Side-chain replacements in a nanobody modelled against a DUF1064 domain-containing protein

The target was a DUF1064 domain-containing protein from Planctomycetia: MNATEKRFEQNVLWTLKAAGEVKSWRYEAVKFRLANNTFYTPDFMVNRADGLVEFVDVKGSGGWEQHTRIKIKVCAEQYPEFVFAGYTEARGSRNRGEFNREEF

The starting nanobody was: QVQLQESGGGLVQSGGSLRLSCAASRNISSLESVGWYRQAPGNQRELVASIYGDDDTYYVDSVKGRFTISRDIAENTVYLQMNSLNPEDTAVYYCKGAKVRDFRISYYWGKGTQVTVSS

This is the structural model for those sequences.
């Protein structure tokens, strides 16, 4: 688990759990096969309080590589029973540890 | 909206102690977490300690055993007790609150309080 993912866990996941929106999570618990020799491993599997399972990918302020975004979109279309979200750390030293959520 | 005000900073000798206070303008229990951050000149602002609504706490390794975060709901205040201070702890200390709505987090910052540790 890298430093950005640790900040996400501390600042987002624990806060959402304290708010009662998240029950639990696991790091890199699932690997999706999207096609022959094409895989996507979300950073977190999140058990939401509403009963849905959410898969989360976390990125630093540098943003997303294009192929990663495509994999998430493909995965979200193939598994409509799950929620797929991406979190990007906000730019600037003052906002370090703050994350913007995008749902796919 | 929630306003946060830090106090308790100052000049202290190495090995000394300070207690920082973060007073909230509204019910502090409405914040899902409150954290202390610090920023030394030329450095990024970094997390020091956090306290959550269930009173679980987190500390970065550099302050474990020396710093204690606590919350007093009746006084609407979060404290950071800083013991065994050294010059590397010199920084502006900021209080940060977080509210959650529908998987969205809103953040509230205080203005900061200076802590200076002399050798």
């Amino acid at each position: 688990m890298n430093a950005t993912e640790k900040r996400f866990e501390q600042n987002v996941l624990w806060t959402l759990k304290a708010a009662g929106e998240v029950k639990s999570w696991r790091y890199e618990a699932v690997k999706f096969r999207l096609a022959n020799n094409t895989f996507y491993t979300p950073d977190f599997m999140v058990n939401r309080a509403d009963g849905l399972v959410e898969f989360v990918d976390v990125k630093g302020s540098g943003g997303w590589e294009q192929h990663t975004r495509i994999k998430i979109k493909v995965c979200a279309e193939q598994y409509p029973e799950f929620v797929f979200a991406g979190y990007t750390e906000a730019r600037g030293s003052r906002n370090r540890g703050e994350f913007n959520r995008e749902e796919f | 909206q929630v306003q946060l005000q830090e106090s308790g900073g100052g000049l202290v000798q190495s090995g000394g102690s300070l207690r920082l206070s973060c007073a909230a303008s509204r019910n502090i229990s409405s914040l899902e977490s409150v954290g202390w951050y610090r920023q030394a000149p030329g450095n990024q602002r970094e997390l020091v300690a956090s306290i959550y609504g269930d009173d679980d706490t987190y500390y970065v390794d550099s302050v474990k055993g020396r710093f204690t975060i606590s919350r007093d709901i009746a006084e609407n205040t979060v404290y950071l007790q800083m013991n065994s201070l050294n010059p590397e702890d010199t920084a502006v200390y900021y209080c940060k609150g977080a509210k959650v709505r529908d998987f969205r987090i809103s953040y509230y910052w205080g203005k900061g309080t200076q802590v200076t540790v002399s050798s």

All structures and binding outcomes were predicted by computer, and none was measured. Residues are numbered sequentially along each chain, without an antibody scheme.

The first step, F103→P, replaced a binder CDR3 ring that lay against target L16, E21, V22, R48 and R101. In a word, predicted binding was worse. No reliable complex emerged, perhaps because proline lacks both the ring and a backbone NH, at a position whose backbone had hydrogen-bonded to target E21.

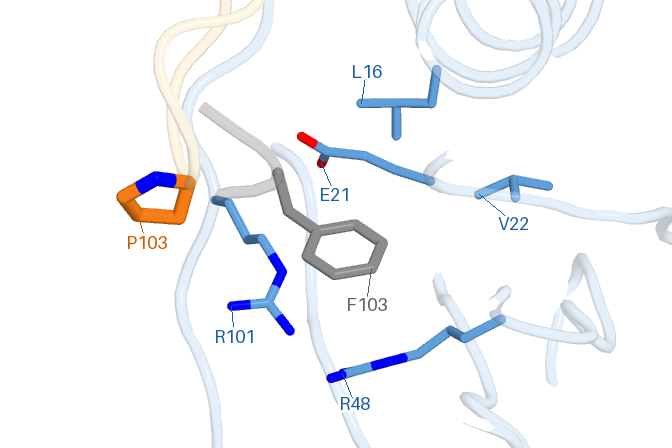
F103→P is shown with the old side chain gray, the new one orange, and target L16, E21, V22, R48 and R101 blue. These views use one predicted model apiece and draw its polar contacts as dashes; some don't hold up in repeat predictions, and the text doesn't count them.

Again from the starting design, E32→T/S33→A/Y107→Q altered residues that respectively touched target A19, hydrogen-bonded to T15 and rested on E98. The result was a weaker predicted binder. It could not be placed with confidence, leaving the cause unresolved.

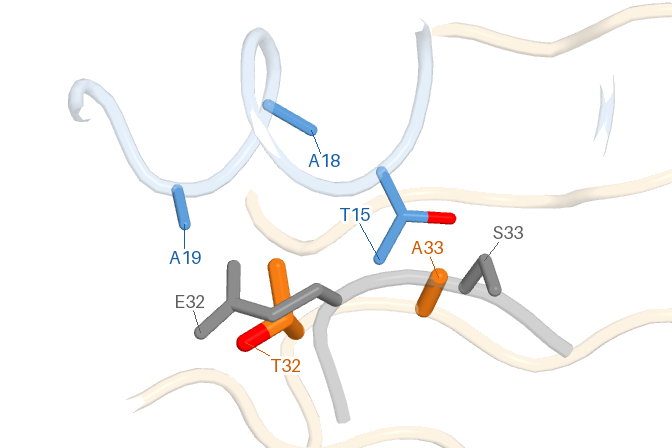
E32→T/S33→A is shown beside target T15, A18 and A19.

In S30→I/A98→I/I105→F, the serine had no persistent contact, the alanine grazed target T15, and the isoleucine met V12 and T15. This binder was predicted to grip far better and became the running best. I98 reached target N11 and T15, F105 added L16, and binder Y37 gained a hydrogen bond to N11, while I30 remained unengaged. Fuller coverage of the target helix probably helped, although no replacement was isolated.

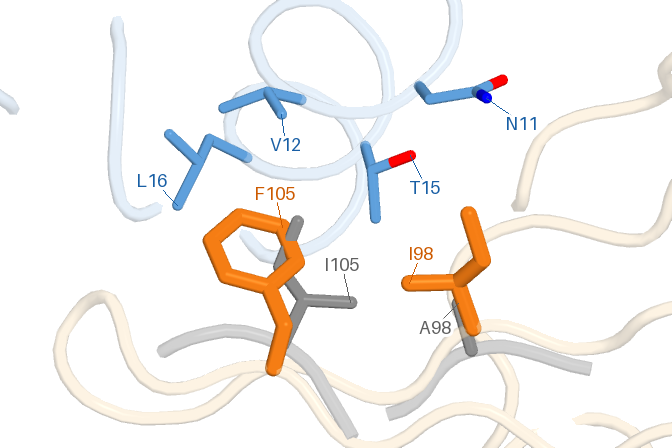
A98→I/I105→F is shown with target N11, V12, T15 and L16.

Next, D56→E/Y58→F/F103→H/Y107→F changed residues that respectively brushed target W14, hydrogen-bonded to Q10, covered the L16 and V22 patch, and touched E98. Its effect was to reduce modelled binding sharply. No dependable pose remained; histidine may have been too polar for that patch.

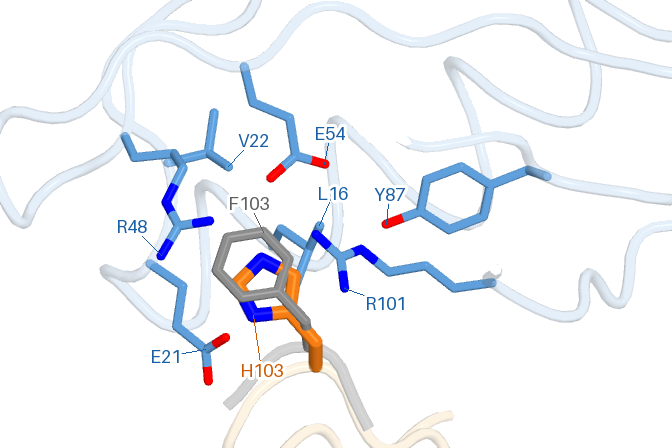
F103→H is shown among target L16, E21, V22, R48 and R101.

S33→T/Y58→L involved two residues that packed against and hydrogen-bonded to target T15 and Q10, respectively. The computed verdict was beneficial, and this became the running best. T33 kept both interactions, whereas L58 kept only the packing. Threonine's branch may have steadied its hydroxyl, but the contacts did not explain the gain.

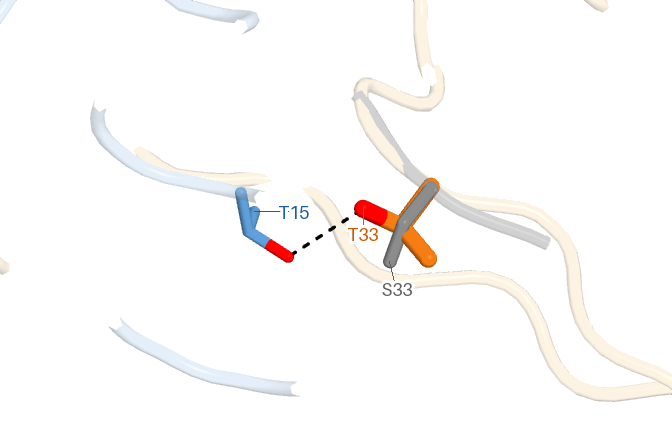
S33→T is shown beside target T15.

Y107→R replaced a tyrosine that lay on target E98 and hydrogen-bonded to the F99 backbone. The prediction was strongly unfavorable. Arginine retained both interactions, but binder E32, T33 and I98 lost packing on target A18, T15 and N11, suggesting a disturbed fit along the helix.

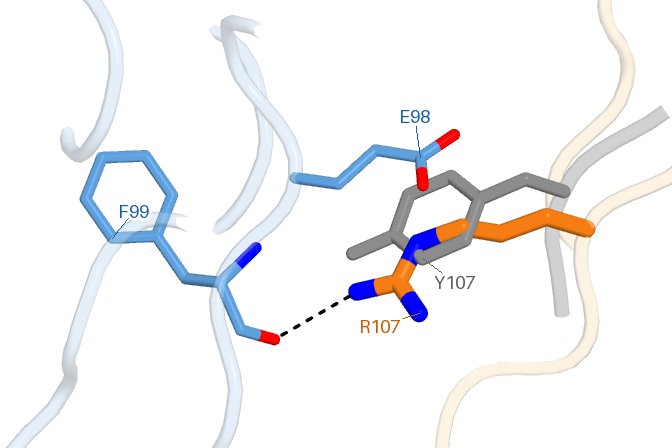
Y107→R is shown with target E98 and F99.

E32→S/T33→S/V100→M/F103→L changed three residues lining target T15, L16, A18 and A19, plus the ring beside V22 and R48. Expected binding was, in short, far worse. No convincing complex formed, possibly in part because leucine could not reproduce the ring's broad face.

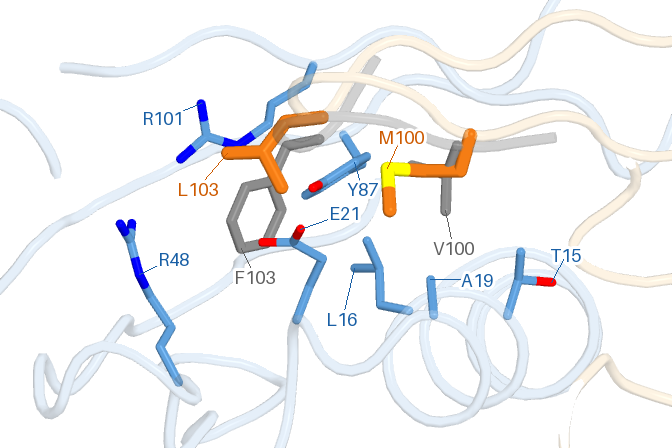
V100→M/F103→L is shown near target T15, L16, A19, E21 and R48.

I98→A/D102→N altered the isoleucine on target N11 and T15 and an aspartate close to the like-charged target E21. There was no appreciable change in predicted binding, and the running best stood. A98 only grazed T15, while N102 preserved a backbone hydrogen bond to E21. Either both replacements mattered little, or reduced repulsion offset lost packing.

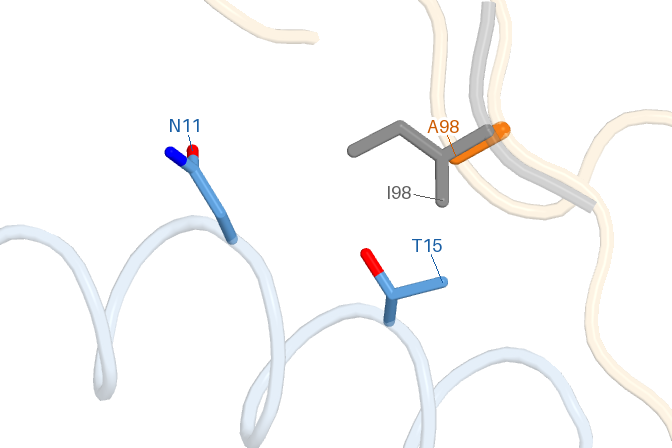
I98→A is shown beside target N11 and T15.

L58→I/I98→L/V100→T/F105→Q affected residues that together covered target Q10, N11, V12, T15 and L16. The modelled grip was far weaker. I58 and T100 preserved their contacts, but L98 lost target T15, and Q105 lost T15 and L16. Reduced nonpolar cover of the helix was a plausible cause.

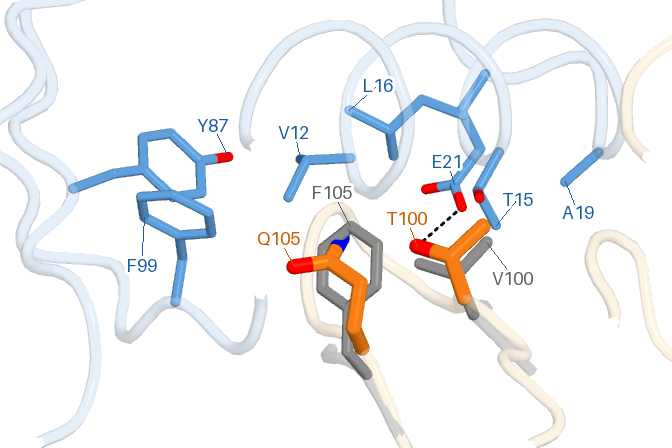
V100→T/F105→Q is shown with target V12, T15, L16 and A19.

T33→I replaced the CDR1 threonine that touched and hydrogen-bonded to target T15. It greatly reduced predicted binding. Isoleucine still touched T15 but could not form the bond, and neighboring contacts with target N11 and A18 disappeared. Since serine had also made that bond, the site appeared to favor a small hydroxyl-bearing residue.

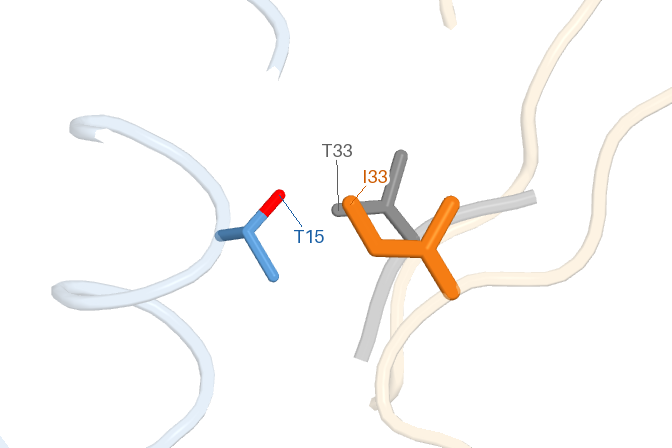
T33→I is shown against target T15.

In D56→F/D102→L/Y107→E, the old residues skimmed target W14, bonded to E21, and engaged E98 and F99, respectively. The variant was computed to be detrimental. F56 settled on W14 and L102 kept the backbone bond, but E107 brought negative charge beside target E98, which lost its salt bridge to binder K96. Repulsion probably outweighed the added packing.

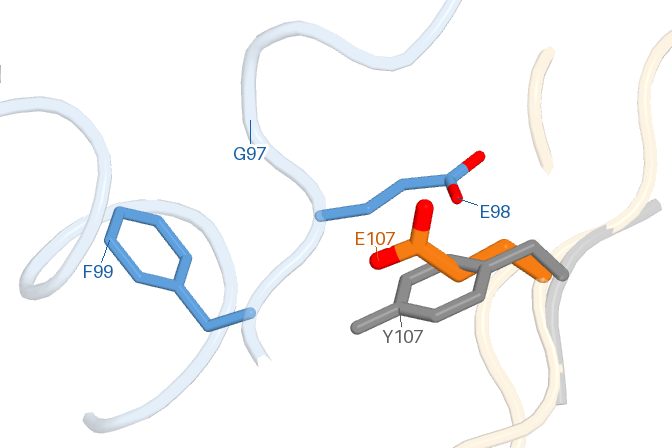
Y107→E is shown with target G97, E98 and F99.

Y52→D/L58→N changed two CDR2 residues: the tyrosine lay on target W14 and hydrogen-bonded to the Q10 backbone, and the leucine touched Q10. Its predicted effect was highly unfavorable. D52 merely brushed target A18, N58 had no lasting partner, and hydrogen bonds to target T15 and N11 vanished elsewhere. The short polar pair apparently could not support this end of the interface.

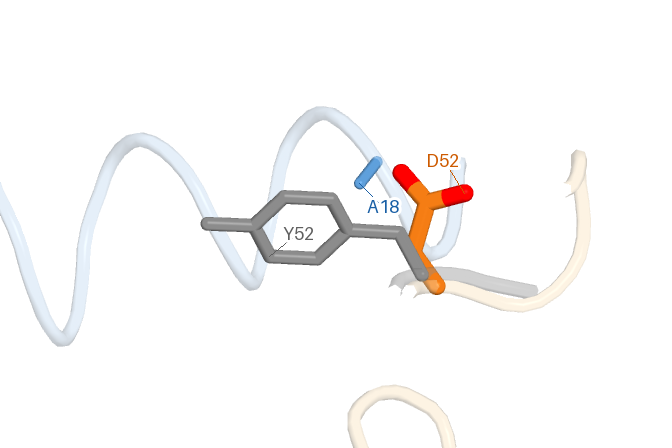
Y52→D is shown near target A18, with the old binder laid onto the new pose.

D102→N alone revisited the aspartate whose backbone bonded to target E21. The prediction was essentially neutral, and the running best was unchanged. The bond persisted, so the like charges had apparently cost little. By inference, I98→A had also been nearly neutral in the earlier pair.

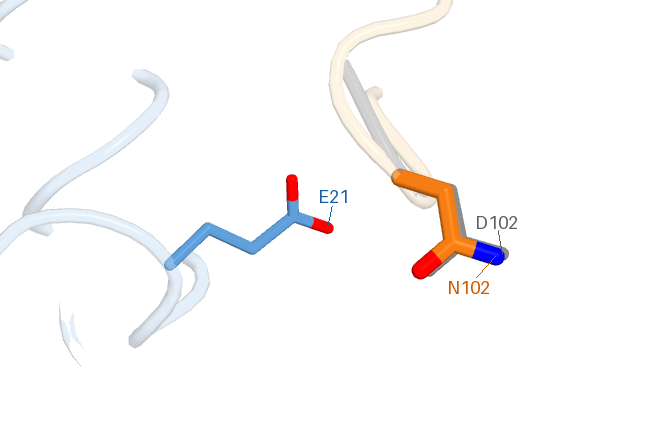
D102→N is shown beside target E21.

I98→F replaced the CDR3 isoleucine resting on target N11 and T15. It gave a better predicted binder, which became the running best. F98 packed only on N11, and binder Y37 and W109 lost hydrogen bonds to target N11 and E98. These contacts did not account for the improvement.

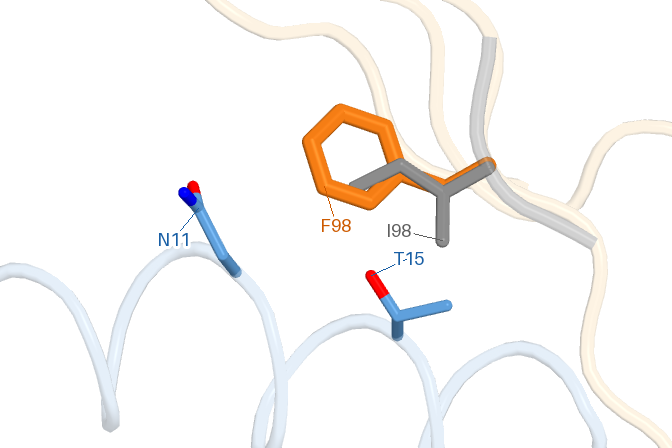
I98→F is shown with target N11 and T15.

D102→R/F103→T/Y107→V altered both residues whose backbones bonded to target E21, including the ring on L16 and V22, and the tyrosine on E98. This binder was expected to hold far less well. It had no trustworthy pose, consistent with earlier losses of F103, although all three replacements could have contributed.

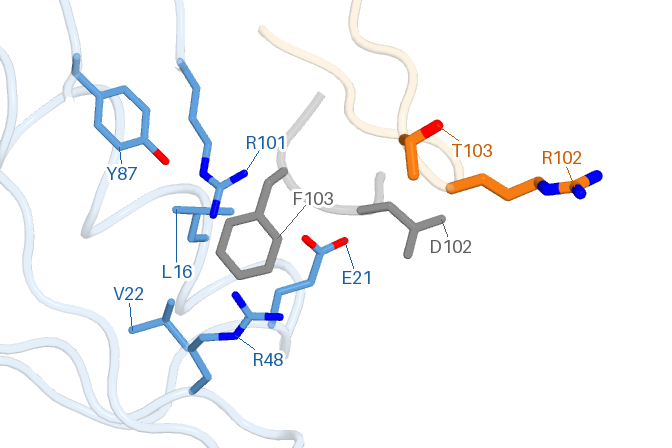
D102→R/F103→T is shown laid onto the earlier design's pose, near target L16, E21, V22 and R48.

F103→S/F105→N exchanged two rings that shared target L16 and extended to V22 and V12, respectively. The pair cut computed binding severely. The binder could not be reliably positioned, presumably because small polar side chains left this nonpolar surface uncovered.

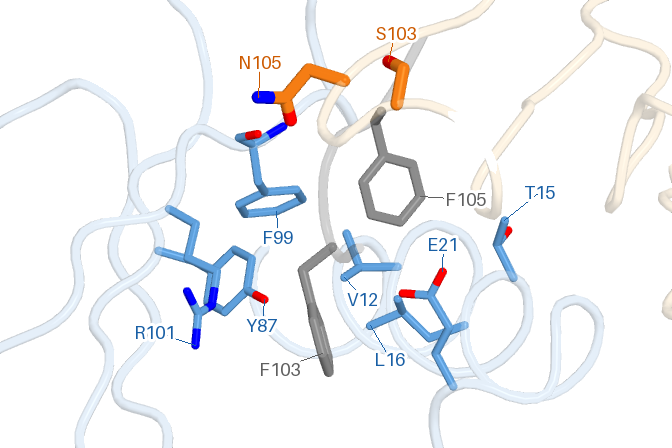
F103→S/F105→N is shown laid onto the earlier design's pose, near target V12, T15, L16 and E21.

In E32→P/L58→F/F98→I/D102→N, the glutamate lay along target T15, A18 and A19, and the others met Q10, N11 and E21, respectively. The modelled verdict was beneficial, making this the running best. All those contacts survived, and I98 regained target T15. Proline may have stiffened CDR1, or F58 may have fitted Q10 better; the other two replacements were less likely causes, given the single comparisons at those positions.

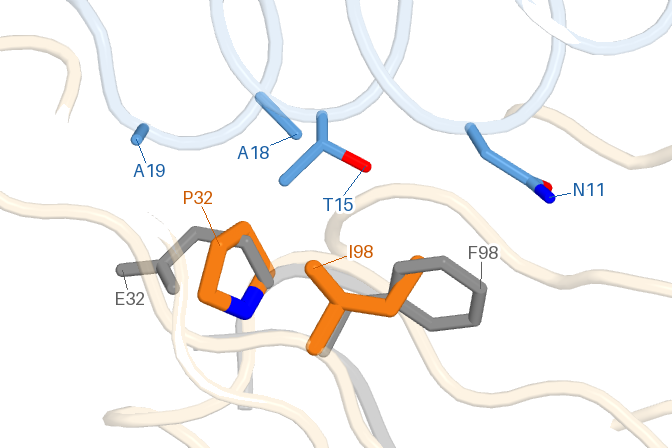
E32→P/F98→I is shown with target N11, T15, A18 and A19.

I98→N/N102→Y replaced the isoleucine on target N11 and T15 and the asparagine bonded to E21. The predicted effect on binding was unfavorable. Y102 kept the backbone bond, and N98 formed hydrogen bonds to both N11 and T15. These may not have repaid the cost of removing water from the amide, though the tyrosine could also have been responsible.

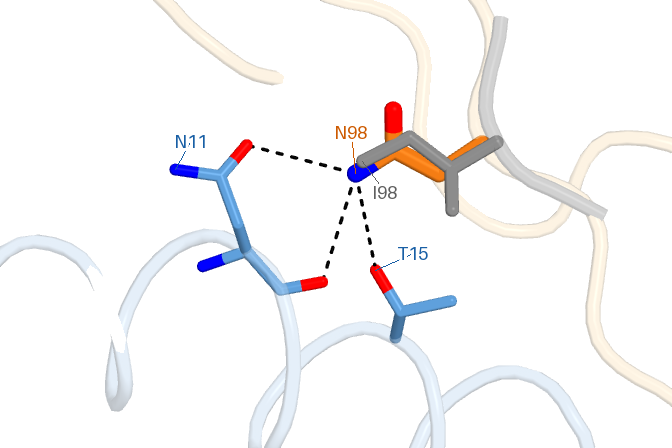
I98→N is shown beside target N11 and T15.

The best design overall, predicted to bind far better than the start, carried S30→I/E32→P/S33→T/Y58→F/A98→I/D102→N/I105→F: QVQLQESGGGLVQSGGSLRLSCAASRNISILPTVGWYRQAPGNQRELVASIYGDDDTFYVDSVKGRFTISRDIAENTVYLQMNSLNPEDTAVYYCKGIKVRNFRFSYYWGKGTQVTVSS

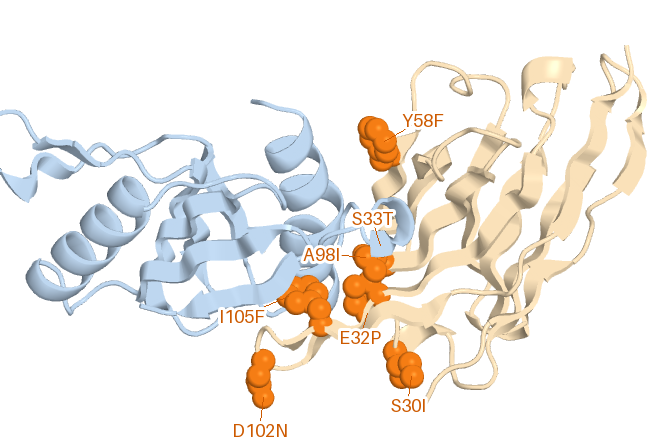
The final complex is shown with the target pale blue, the binder pale orange, and side chains that differ from the start as orange spheres.

Taken together, the predictions favored a nonpolar CDR3 surface, with binder V100, F103 and F105 covering target V12, T15, L16 and V22. Around it, they favored a small hydroxyl at binder position 33 for target T15, Y52 against target Q10 and W14, and Y107 with K96 at target E98. At binder position 98, phenylalanine outperformed isoleucine in isolation, although the best design carried isoleucine. Proline at 32 and leucine or phenylalanine at 58 accompanied gains without being tested alone, while 102, which bonded through its backbone, accepted aspartate or asparagine equally.

The predictions disfavored every variant that removed binder F103, F105, Y52 or Y107, though only F103 and Y107 were replaced singly. They also argued against losing the hydroxyl at binder position 33 and, less directly, against placing an acid beside target E98. Additional hydrogen bonds were no guarantee of better predicted binding when they came at the expense of a nonpolar side chain.